Designing a minibinder against a bacterial plasmid stabilization protein

Target, a plasmid stabilization protein from bacteria: MYTIVVSHSAEKDLERLPNAILKRVVIAIDGLASEPRPSGCKKLKGEKEQLYRVRIGDYRIIYMIADKIQVVDIRRIRHRKEVYE

Starting minibinder: MKKYKRKKRKYKRILKKIIRLAKKKLKEEPDSENAVFLRIKIRAAESLLGKMEPYFNSPDIKYIAKQMEKLLRKFAKDLKKFGVEFDLEEELNA

This is the structural model for those sequences.
């Protein structure tokens, strides 16, 4: 199983969530320990880091996978409206 | 001598201390917003502790040891935010 680590930025993102959403997000994060590339995850294009995202309602969990040390690093939890192109 | 073998013992000791201190704080404030983050930190530290033997038998040990120290520094910084004082540099130099 992978070790889940949460970045400082992701901790601050989590603090802003209502309890109901926070509980759902924490459950999804915990699921990444046993399945870091779940159905519906998308790999973000990055040359040196393996960045992924998964959707939980209107939010996206952005995380990095470090397979050699078996770590999932939760980088951001972003509302879908916070992502513009 | 085998510096990675000494590092393994040191990292295990530090992780056990982190788990102990974080669990103590969680017991003091079980319903706080900090409780969610403390549970995450405890789970991460316990997971890393359980992986110490495979890590130090891996051909990637140099990379893993470097990442482990980064993770330990992050844990110490995070615990300080929760009011848990812990001198990581003293522990690393012990």
């Amino acid at each position: 199983m992978y070790t889940i680590v949460v970045s400082h930025s992701a901790e601050k993102d989590l603090e802003r969530l209502p309890n109901a959403i926070l509980k759902r997000v924490v459950i999804a994060i915990d699921g990444l320990a046993s399945e870091p590339r779940p159905s519906g995850c998308k790999k973000l294009k990055g040359e040196k880091e393996q960045l992924y995202r998964v959707r939980i309602g209107d939010y996206r969990i952005i995380y990095m996978i470090a397979d050699k040390i078996q770590v999932v690093d939760i980088r951001r939890i972003r509302h879908r409206k916070e992502v513009y192109e | 001598m085998k510096k990675y073998k000494r590092k393994k013992r040191k990292y295990k000791r530090i992780l056990k201390k982190i788990i102990r201190l974080a669990k103590k704080k969680l017991k003091e404030e079980p319903d706080s917003e900090n409780a969610v983050f403390l549970r995450i930190k405890i789970r991460a530290a316990e997971s890393l502790l359980g992986k110490m033997e495979p890590y130090f038998n891996s051909p990637d040990i140099k990379y893993i040891a470097k990442q482990m120290e980064k993770l330990l520094r992050k844990f110490a910084k995070d615990l300080k935010k929760f009011g848990v004082e812990f001198d990581l540099e003293e522990e690393l130099n012990a």

All structures and binding outcomes described here were computed, and none was measured.

Round 1. The binder carrying Lys41 to Ala was predicted to associate with the target far less readily than the starting design, which remained the parent, or best design so far. Lys41, on the binder's second helix, had formed a salt bridge with target Glu11. Alanine has neither the reach nor the charge for that pairing, which may explain why the variant had no reliable bound arrangement.

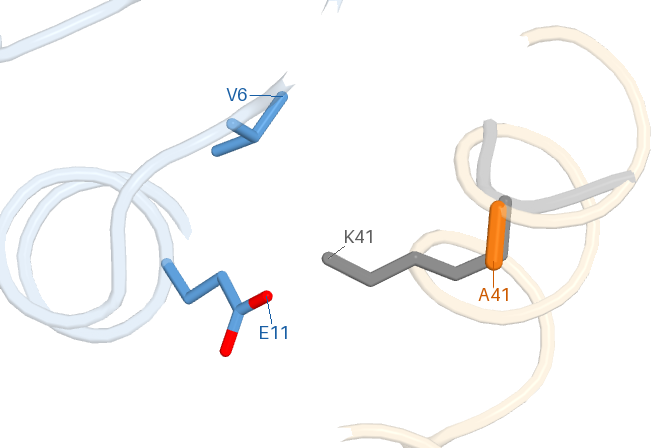
Binder Lys41 to Ala, with the old side chain in gray, the new one in orange, and target Val6 and Glu11 in blue. Throughout, dashed lines are the polar contacts of just the one model drawn; only those that persist from model to model count as bonds in the text.

Round 2. With Asp60 to Gln, the binder was predicted to hold the target much less firmly, and the substitution was dropped. Asp60, in a binder loop, had rested against target Lys68 and paired with its positive charge. Glutamine can form hydrogen bonds but no salt bridge. The variant could not be placed with confidence, suggesting that the negative charge mattered.

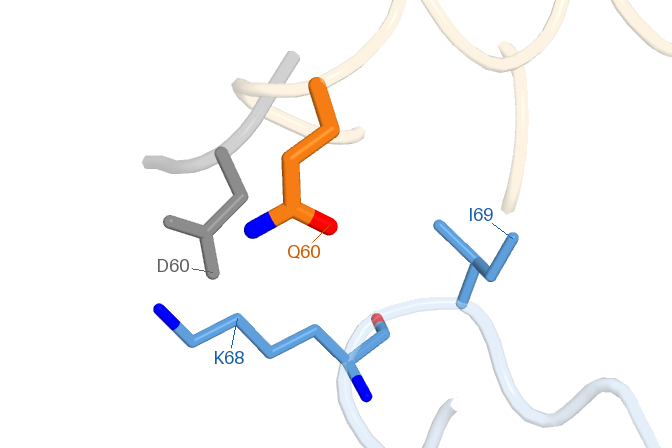
Binder Asp60 to Gln, beside target Lys68 and Ile69.

Round 3. Predicted affinity after Arg43 to Tyr stood far below that of the parent, which was kept. Arg43, on the second helix, had made a salt bridge with target Asp30, and no convincing complex emerged with tyrosine. The substitution both removed a charge and replaced a flexible chain with a rigid ring, so this round alone could not separate the two effects.

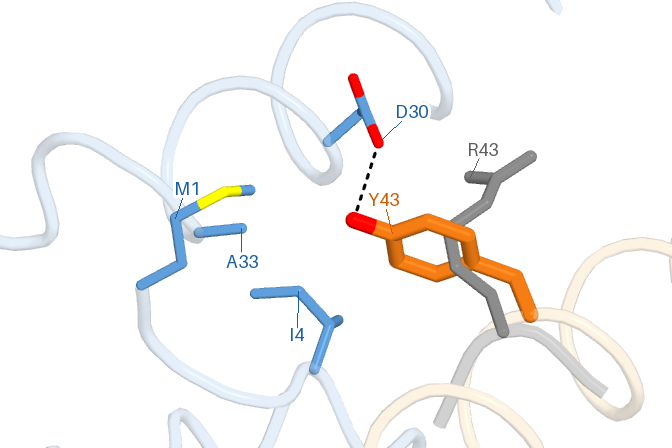
Binder Arg43 to Tyr, with target Met1, Ile4, Asp30 and Ala33.

Round 4. Phe37 to Tyr amounted to a large loss for predicted binding and was set aside. The phenylalanine, also on the second helix, had lain against Glu11, Leu14 and Glu15 of a target helix. An added hydroxyl can be awkward to accommodate in a packed site, but the variant's placement was too uncertain to show whether that was the cause.

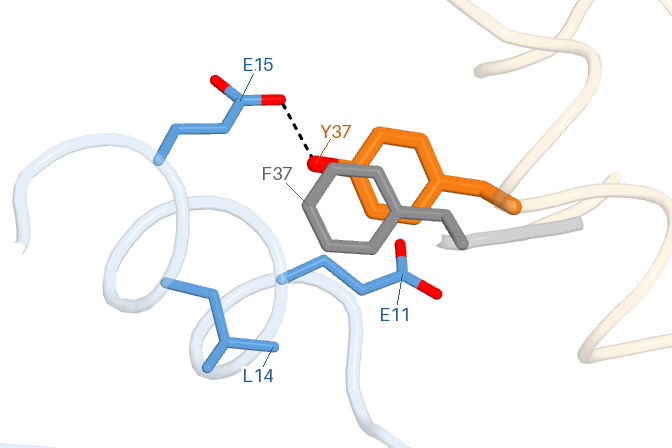
Binder Phe37 to Tyr, next to target Glu11, Leu14 and Glu15.

Round 5. Lys81 to Arg was a large predicted improvement on the parent. Lys81, on the binder's third helix, had hydrogen-bonded to target His8. Arginine preserved that bond, packed against the histidine and added a salt bridge with target Glu11. Its broad, flat guanidinium group probably allowed it to engage both neighbours at once. This variant became the parent.

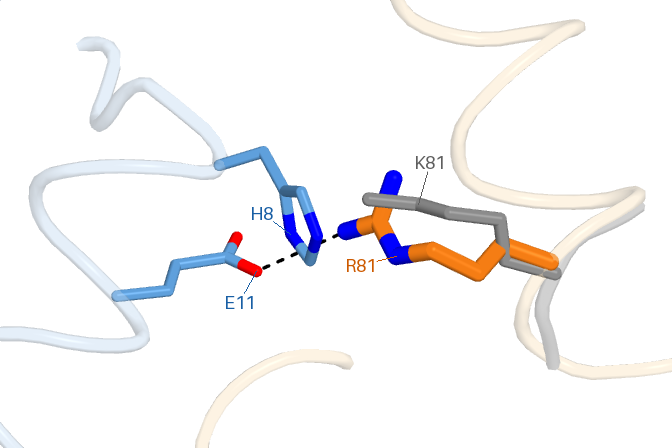
Binder Lys81 to Arg near target His8 and Glu11, with the old binder laid onto the new pose.

Round 6. Lys51 to Tyr produced much weaker predicted binding and was not carried forward. From the second helix, Lys51 had hydrogen-bonded to the target's Met1 backbone and to Thr3, while leaning on Gln70. The tyrosine variant had no well-defined position on the target. A slender, flexible side chain may have been easier to fit beside the target's amino terminus.

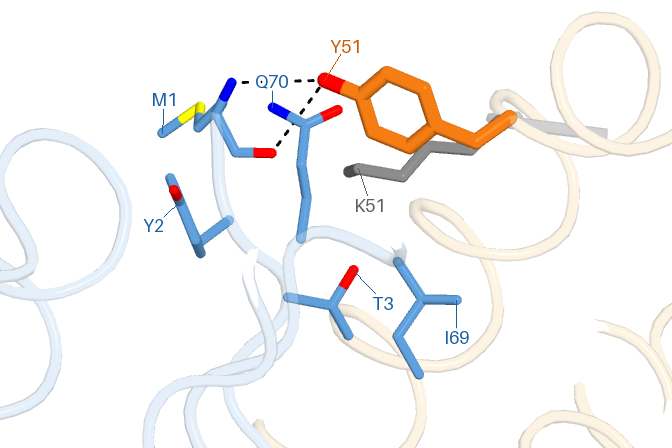
Binder Lys51 to Tyr, among target Met1, Tyr2, Thr3, Ile69 and Gln70.

Round 7. The Lys41 to Arg variant was expected to associate far less readily than the parent, so lysine stayed. In this parent, Lys41 made a hydrogen bond to the backbone of target Val6 as well as the salt bridge with Glu11, and arginine reproduced both. Elsewhere, binder Gln67 came against target Ile69, while binder Lys51 lost its packing with target Gln70. These small shifts did not explain so large a decline.

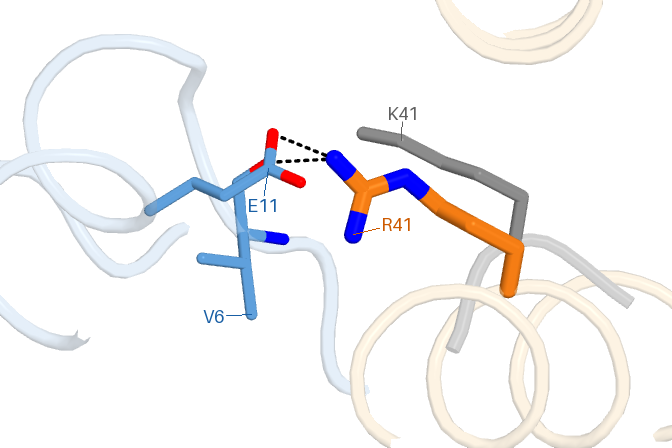
Binder Lys41 to Arg, with target Val6 and Glu11.

Round 8. With Ile40 to Phe and Met68 to Leu together, the binder was predicted to hold the target more firmly. On the second helix, Ile40 had packed against target Val6, whereas phenylalanine reached Ile4, Val6, Val26 and Ile29, a hydrophobic patch spanning a strand and a helix. On the third helix, Met68 had only grazed target Ile69, and leucine settled against it. Both plausibly improved nonpolar packing, but neither could be credited alone. Both passed into the new parent.

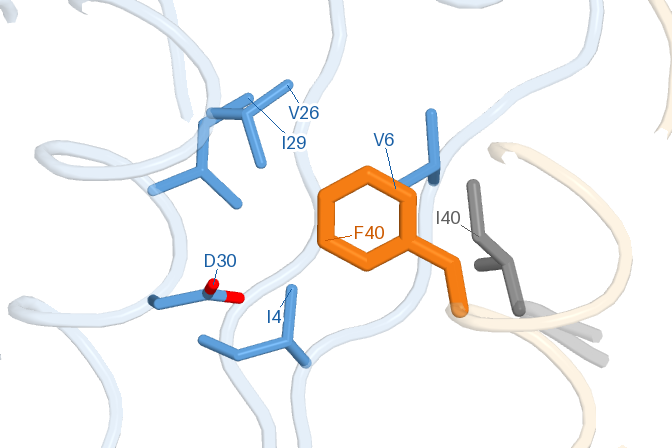
Binder Ile40 to Phe, with target Ile4, Val6, Val26, Ile29 and Asp30.

Round 9. Computed affinity after Phe82 to Tyr stood above that of the parent. Phe82, on the third helix, had scarcely reached target Glu11. Tyrosine packed against it and formed a hydrogen bond, the likely source of the gain. Binder Phe75 also met target Val5. The improvement came even though binder Glu33 now lay near the similarly charged target Glu15, and binder Lys41 lost its bonds to target Val6 and Glu11. Tyr82 joined Arg81, Phe40 and Leu68 in the parent.

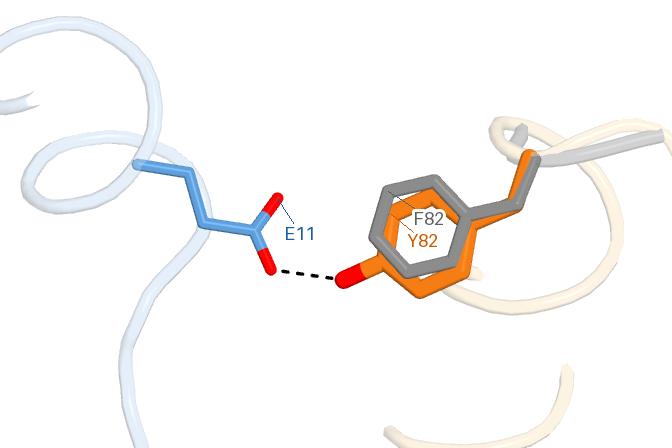
Binder Phe82 to Tyr, beside target Glu11.

Round 10. Asp78 to Met proved a large loss for predicted binding and was discarded. Asp78, on the third helix, had sat close to target Glu11, an apparently unfavorable meeting of negative charges. Methionine removed the charge but made no stable contact with the target. Although binder Lys41 regained its salt bridge with Glu11, binder Lys74 and Phe75 came away from target Val5, and Lys74 lost its hydrogen bond to the Val6 backbone. Loosening along this target strand may have outweighed any relief of repulsion.

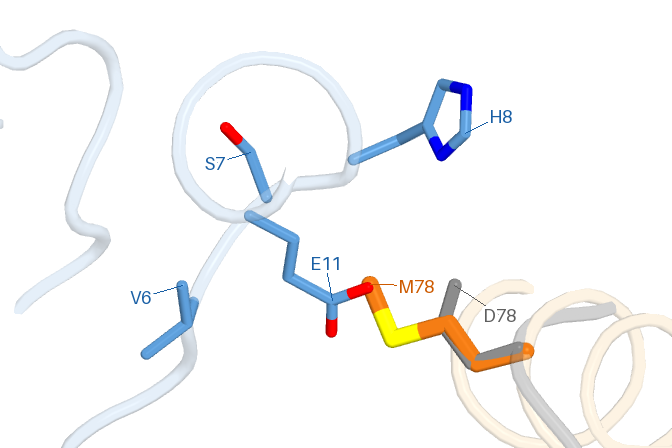
Binder Asp78 to Met, with target Val6, Ser7, His8 and Glu11.

Round 11. Phe40 to Arg brought essentially no change in predicted binding, and the parent kept phenylalanine. Packing against target Val6, Val26 and Ile29 gave way to a salt bridge with Asp30. Binder Lys74 exchanged its bond to the target Val6 backbone for a salt bridge with Asp73, binder Ile64 met target Lys68, and binder Phe37 parted from target Leu14. The new interactions apparently offset those lost, so position 40 could accommodate quite different chemistries.

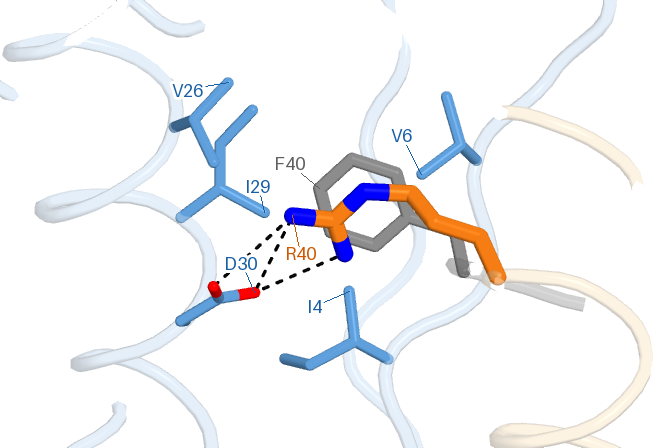
Binder Phe40 to Arg, with target Ile4, Val6, Val26, Ile29 and Asp30.

Round 12. Lys51 to Tyr combined with Asp78 to Arg produced far weaker modelled binding, and neither was retained. Tyr51 preserved the lysine's contacts with the target's Met1 backbone and Gln70. Arg78 replaced the like-charge encounter at target Glu11 with packing and a salt bridge, and it packed against and hydrogen-bonded to His8. Binder Lys41 also paired with Glu11 again, but binder Lys74 lost target Val5 and Val6. The cost could not be divided between the substitutions, although Tyr51 alone had already fared badly.

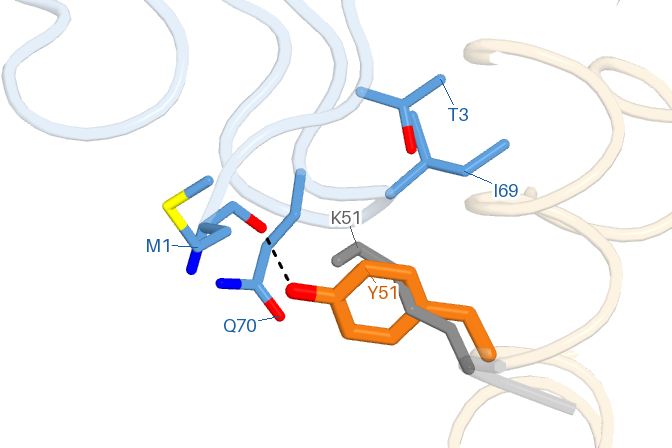
Binder Lys51 to Tyr, with target Met1, Thr3, Ile69 and Gln70.

Round 13. The Arg43 to Gln variant was predicted to associate about as readily as the parent, which stayed in place. The salt bridge with target Asp30 dwindled to a glancing contact, while binder Gln67 gained packing against target Ile69. The bridge therefore seemed dispensable in this parent. The earlier loss with tyrosine may have owed more to the ring's bulk than to the missing charge.

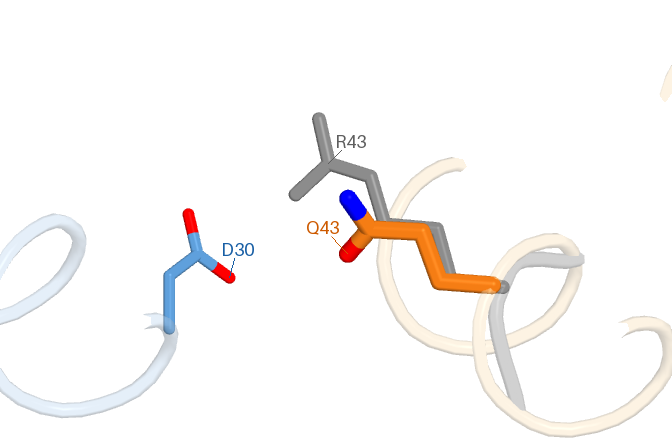
Binder Arg43 to Gln, beside target Asp30.

Round 14. With Ala44 to Leu, the binder was expected to hold the target far less firmly, and alanine was retained. Ala44, on the second helix, had only brushed target Thr3 and Ile4, and leucine yielded no dependable model of the complex. Light contact need not mean spare room: the small side chain probably let the helix lie close to the target strand.

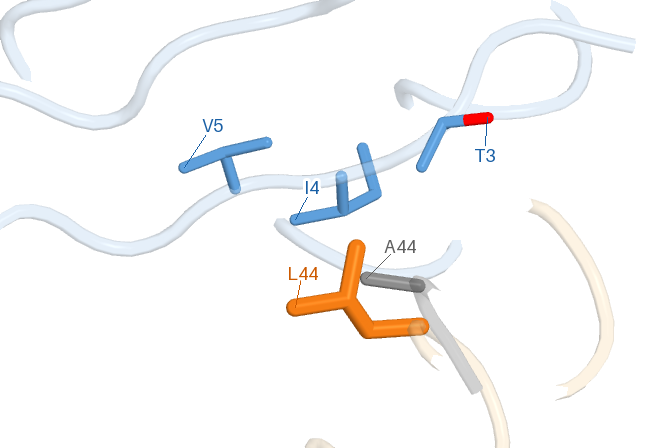
Binder Ala44 to Leu, with target Thr3, Ile4 and Val5.

Round 15. Predicted affinity after Tyr82 to Gln stood roughly level with that of the parent, so tyrosine remained. Glutamine gave up the packing against target Glu11 but kept the hydrogen bond, and binder Arg81 recovered a salt bridge with Glu11 that had lapsed in the parent. Taken with round 9, this suggested that hydrogen bonding mattered more at position 82 than an aromatic ring.

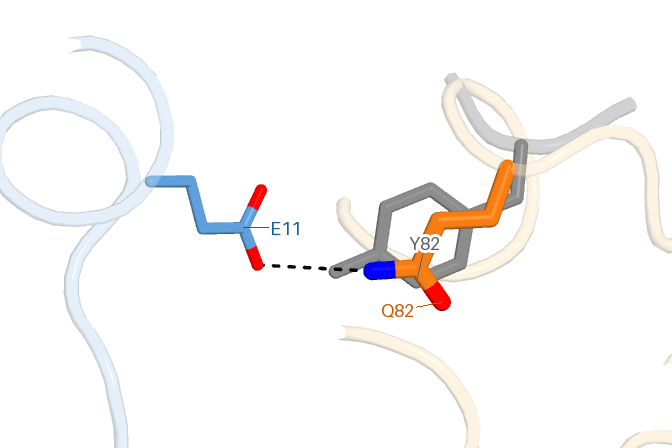
Binder Tyr82 to Gln, next to target Glu11.

Round 16. Phe37 to Tyr, now made in the current parent, counted as a loss for predicted binding and was again dropped. Tyrosine kept the packing against target Glu11, Leu14 and Glu15 and added a hydrogen bond to the Glu11 backbone. Meanwhile, binder Lys74 left target Val5 and Val6 for a salt bridge with Asp73. The new hydrogen bond may not have repaid that rearrangement or the cost of taking a hydroxyl out of water.

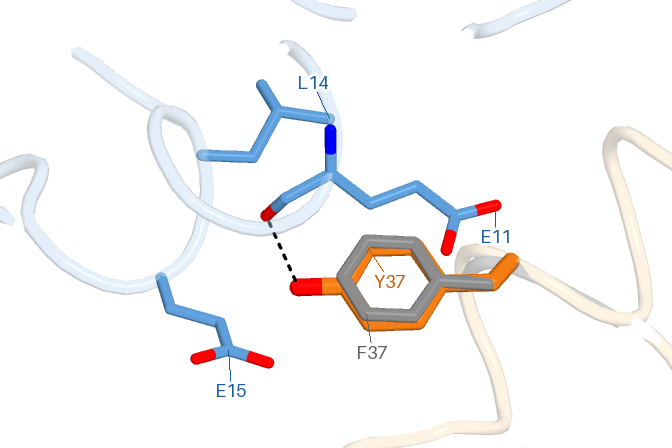
Binder Phe37 to Tyr, with target Glu11, Leu14 and Glu15.

Round 17. Leu48 to Phe was a large predicted regression from the parent and was rejected. Leu48, one turn along the second helix from Ala44, had rested on target Thr3. With phenylalanine, the binding arrangement was uncertain. As at position 44, a larger side chain may have crowded the space between the binder helix and the target strand.

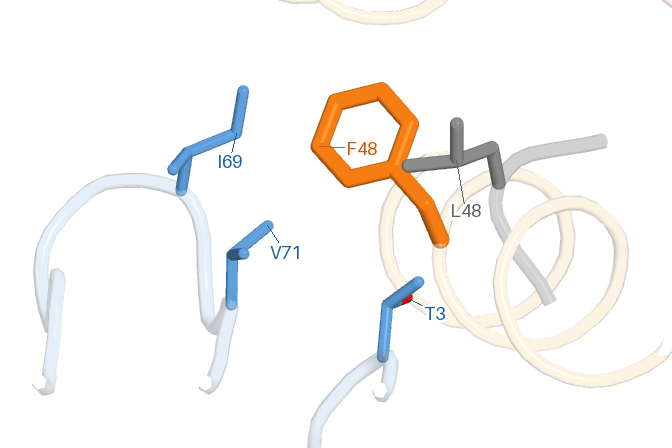
Binder Leu48 to Phe near target Thr3, Ile69 and Val71, with the variant laid onto the earlier design's pose.

Round 18. Phe37 to Trp produced weaker predicted binding, leaving the parent unchanged. Tryptophan still covered target Glu11, Leu14 and Glu15 and added a hydrogen bond to Glu15. Binder Ile64 met target Lys68, and binder Lys74 traded its bond to the target Val6 backbone for a salt bridge with Asp73. Binder Phe40, however, lost target Ile29, suggesting that the larger ring disturbed neighbouring packing.

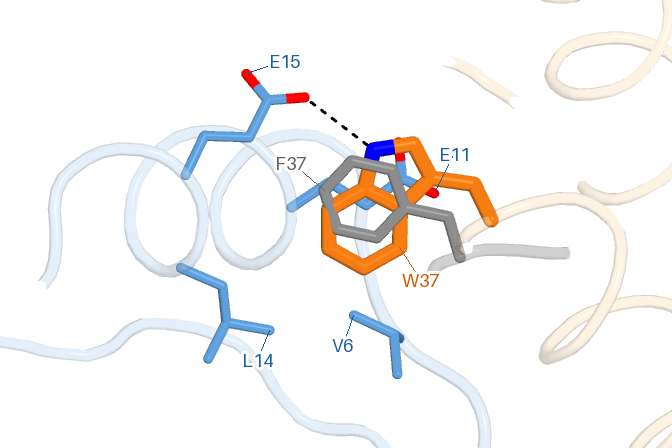
Binder Phe37 to Trp, with target Val6, Glu11, Leu14 and Glu15.

The best design overall came from round 9 and carried Ile40 to Phe, Met68 to Leu, Lys81 to Arg and Phe82 to Tyr. Its predicted binding was far better than that of the starting design, and its interface was modelled with confidence.

Final minibinder: MKKYKRKKRKYKRILKKIIRLAKKKLKEEPDSENAVFLRFKIRAAESLLGKMEPYFNSPDIKYIAKQLEKLLRKFAKDLKRYGVEFDLEEELNA

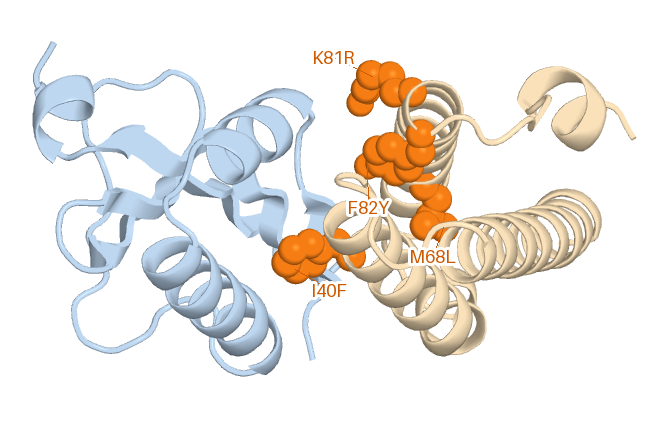
The whole final complex, with the target in pale blue, the binder in pale orange, and the substituted side chains Phe40, Leu68, Arg81 and Tyr82 as orange spheres.

For this target, the predictions favored nonpolar packing flanked by polar partners. On the binder's second helix, they preferred phenylalanine at 37 against target Glu11, Leu14 and Glu15. Position 40 did about equally well with phenylalanine on the hydrophobic patch around target Val6 or arginine paired with Asp30. On the third helix, they favored arginine at 81 against target His8 and a hydrogen-bond donor, tyrosine or glutamine, at 82 facing target Glu11. Binder Leu71 and Phe75 covered target Val5, while binder Tyr55, Ile64 and Leu68 gathered around target Ile69, though none of these was tested alone. An acidic side chain at binder position 60 suited target Lys68, and position 43 accepted a flexible polar one, either arginine or glutamine.

The predictions disfavored added bulk at binder positions 44 and 48, tyrosine at 43 or 51, and tyrosine or tryptophan at 37, even with an extra hydrogen bond. Lysine was preferred at 51, and also at 41 in the early parents where that position was tested. Asp78 was best left in place despite its proximity to target Glu11, since both variants that replaced it were predicted to bind far more weakly.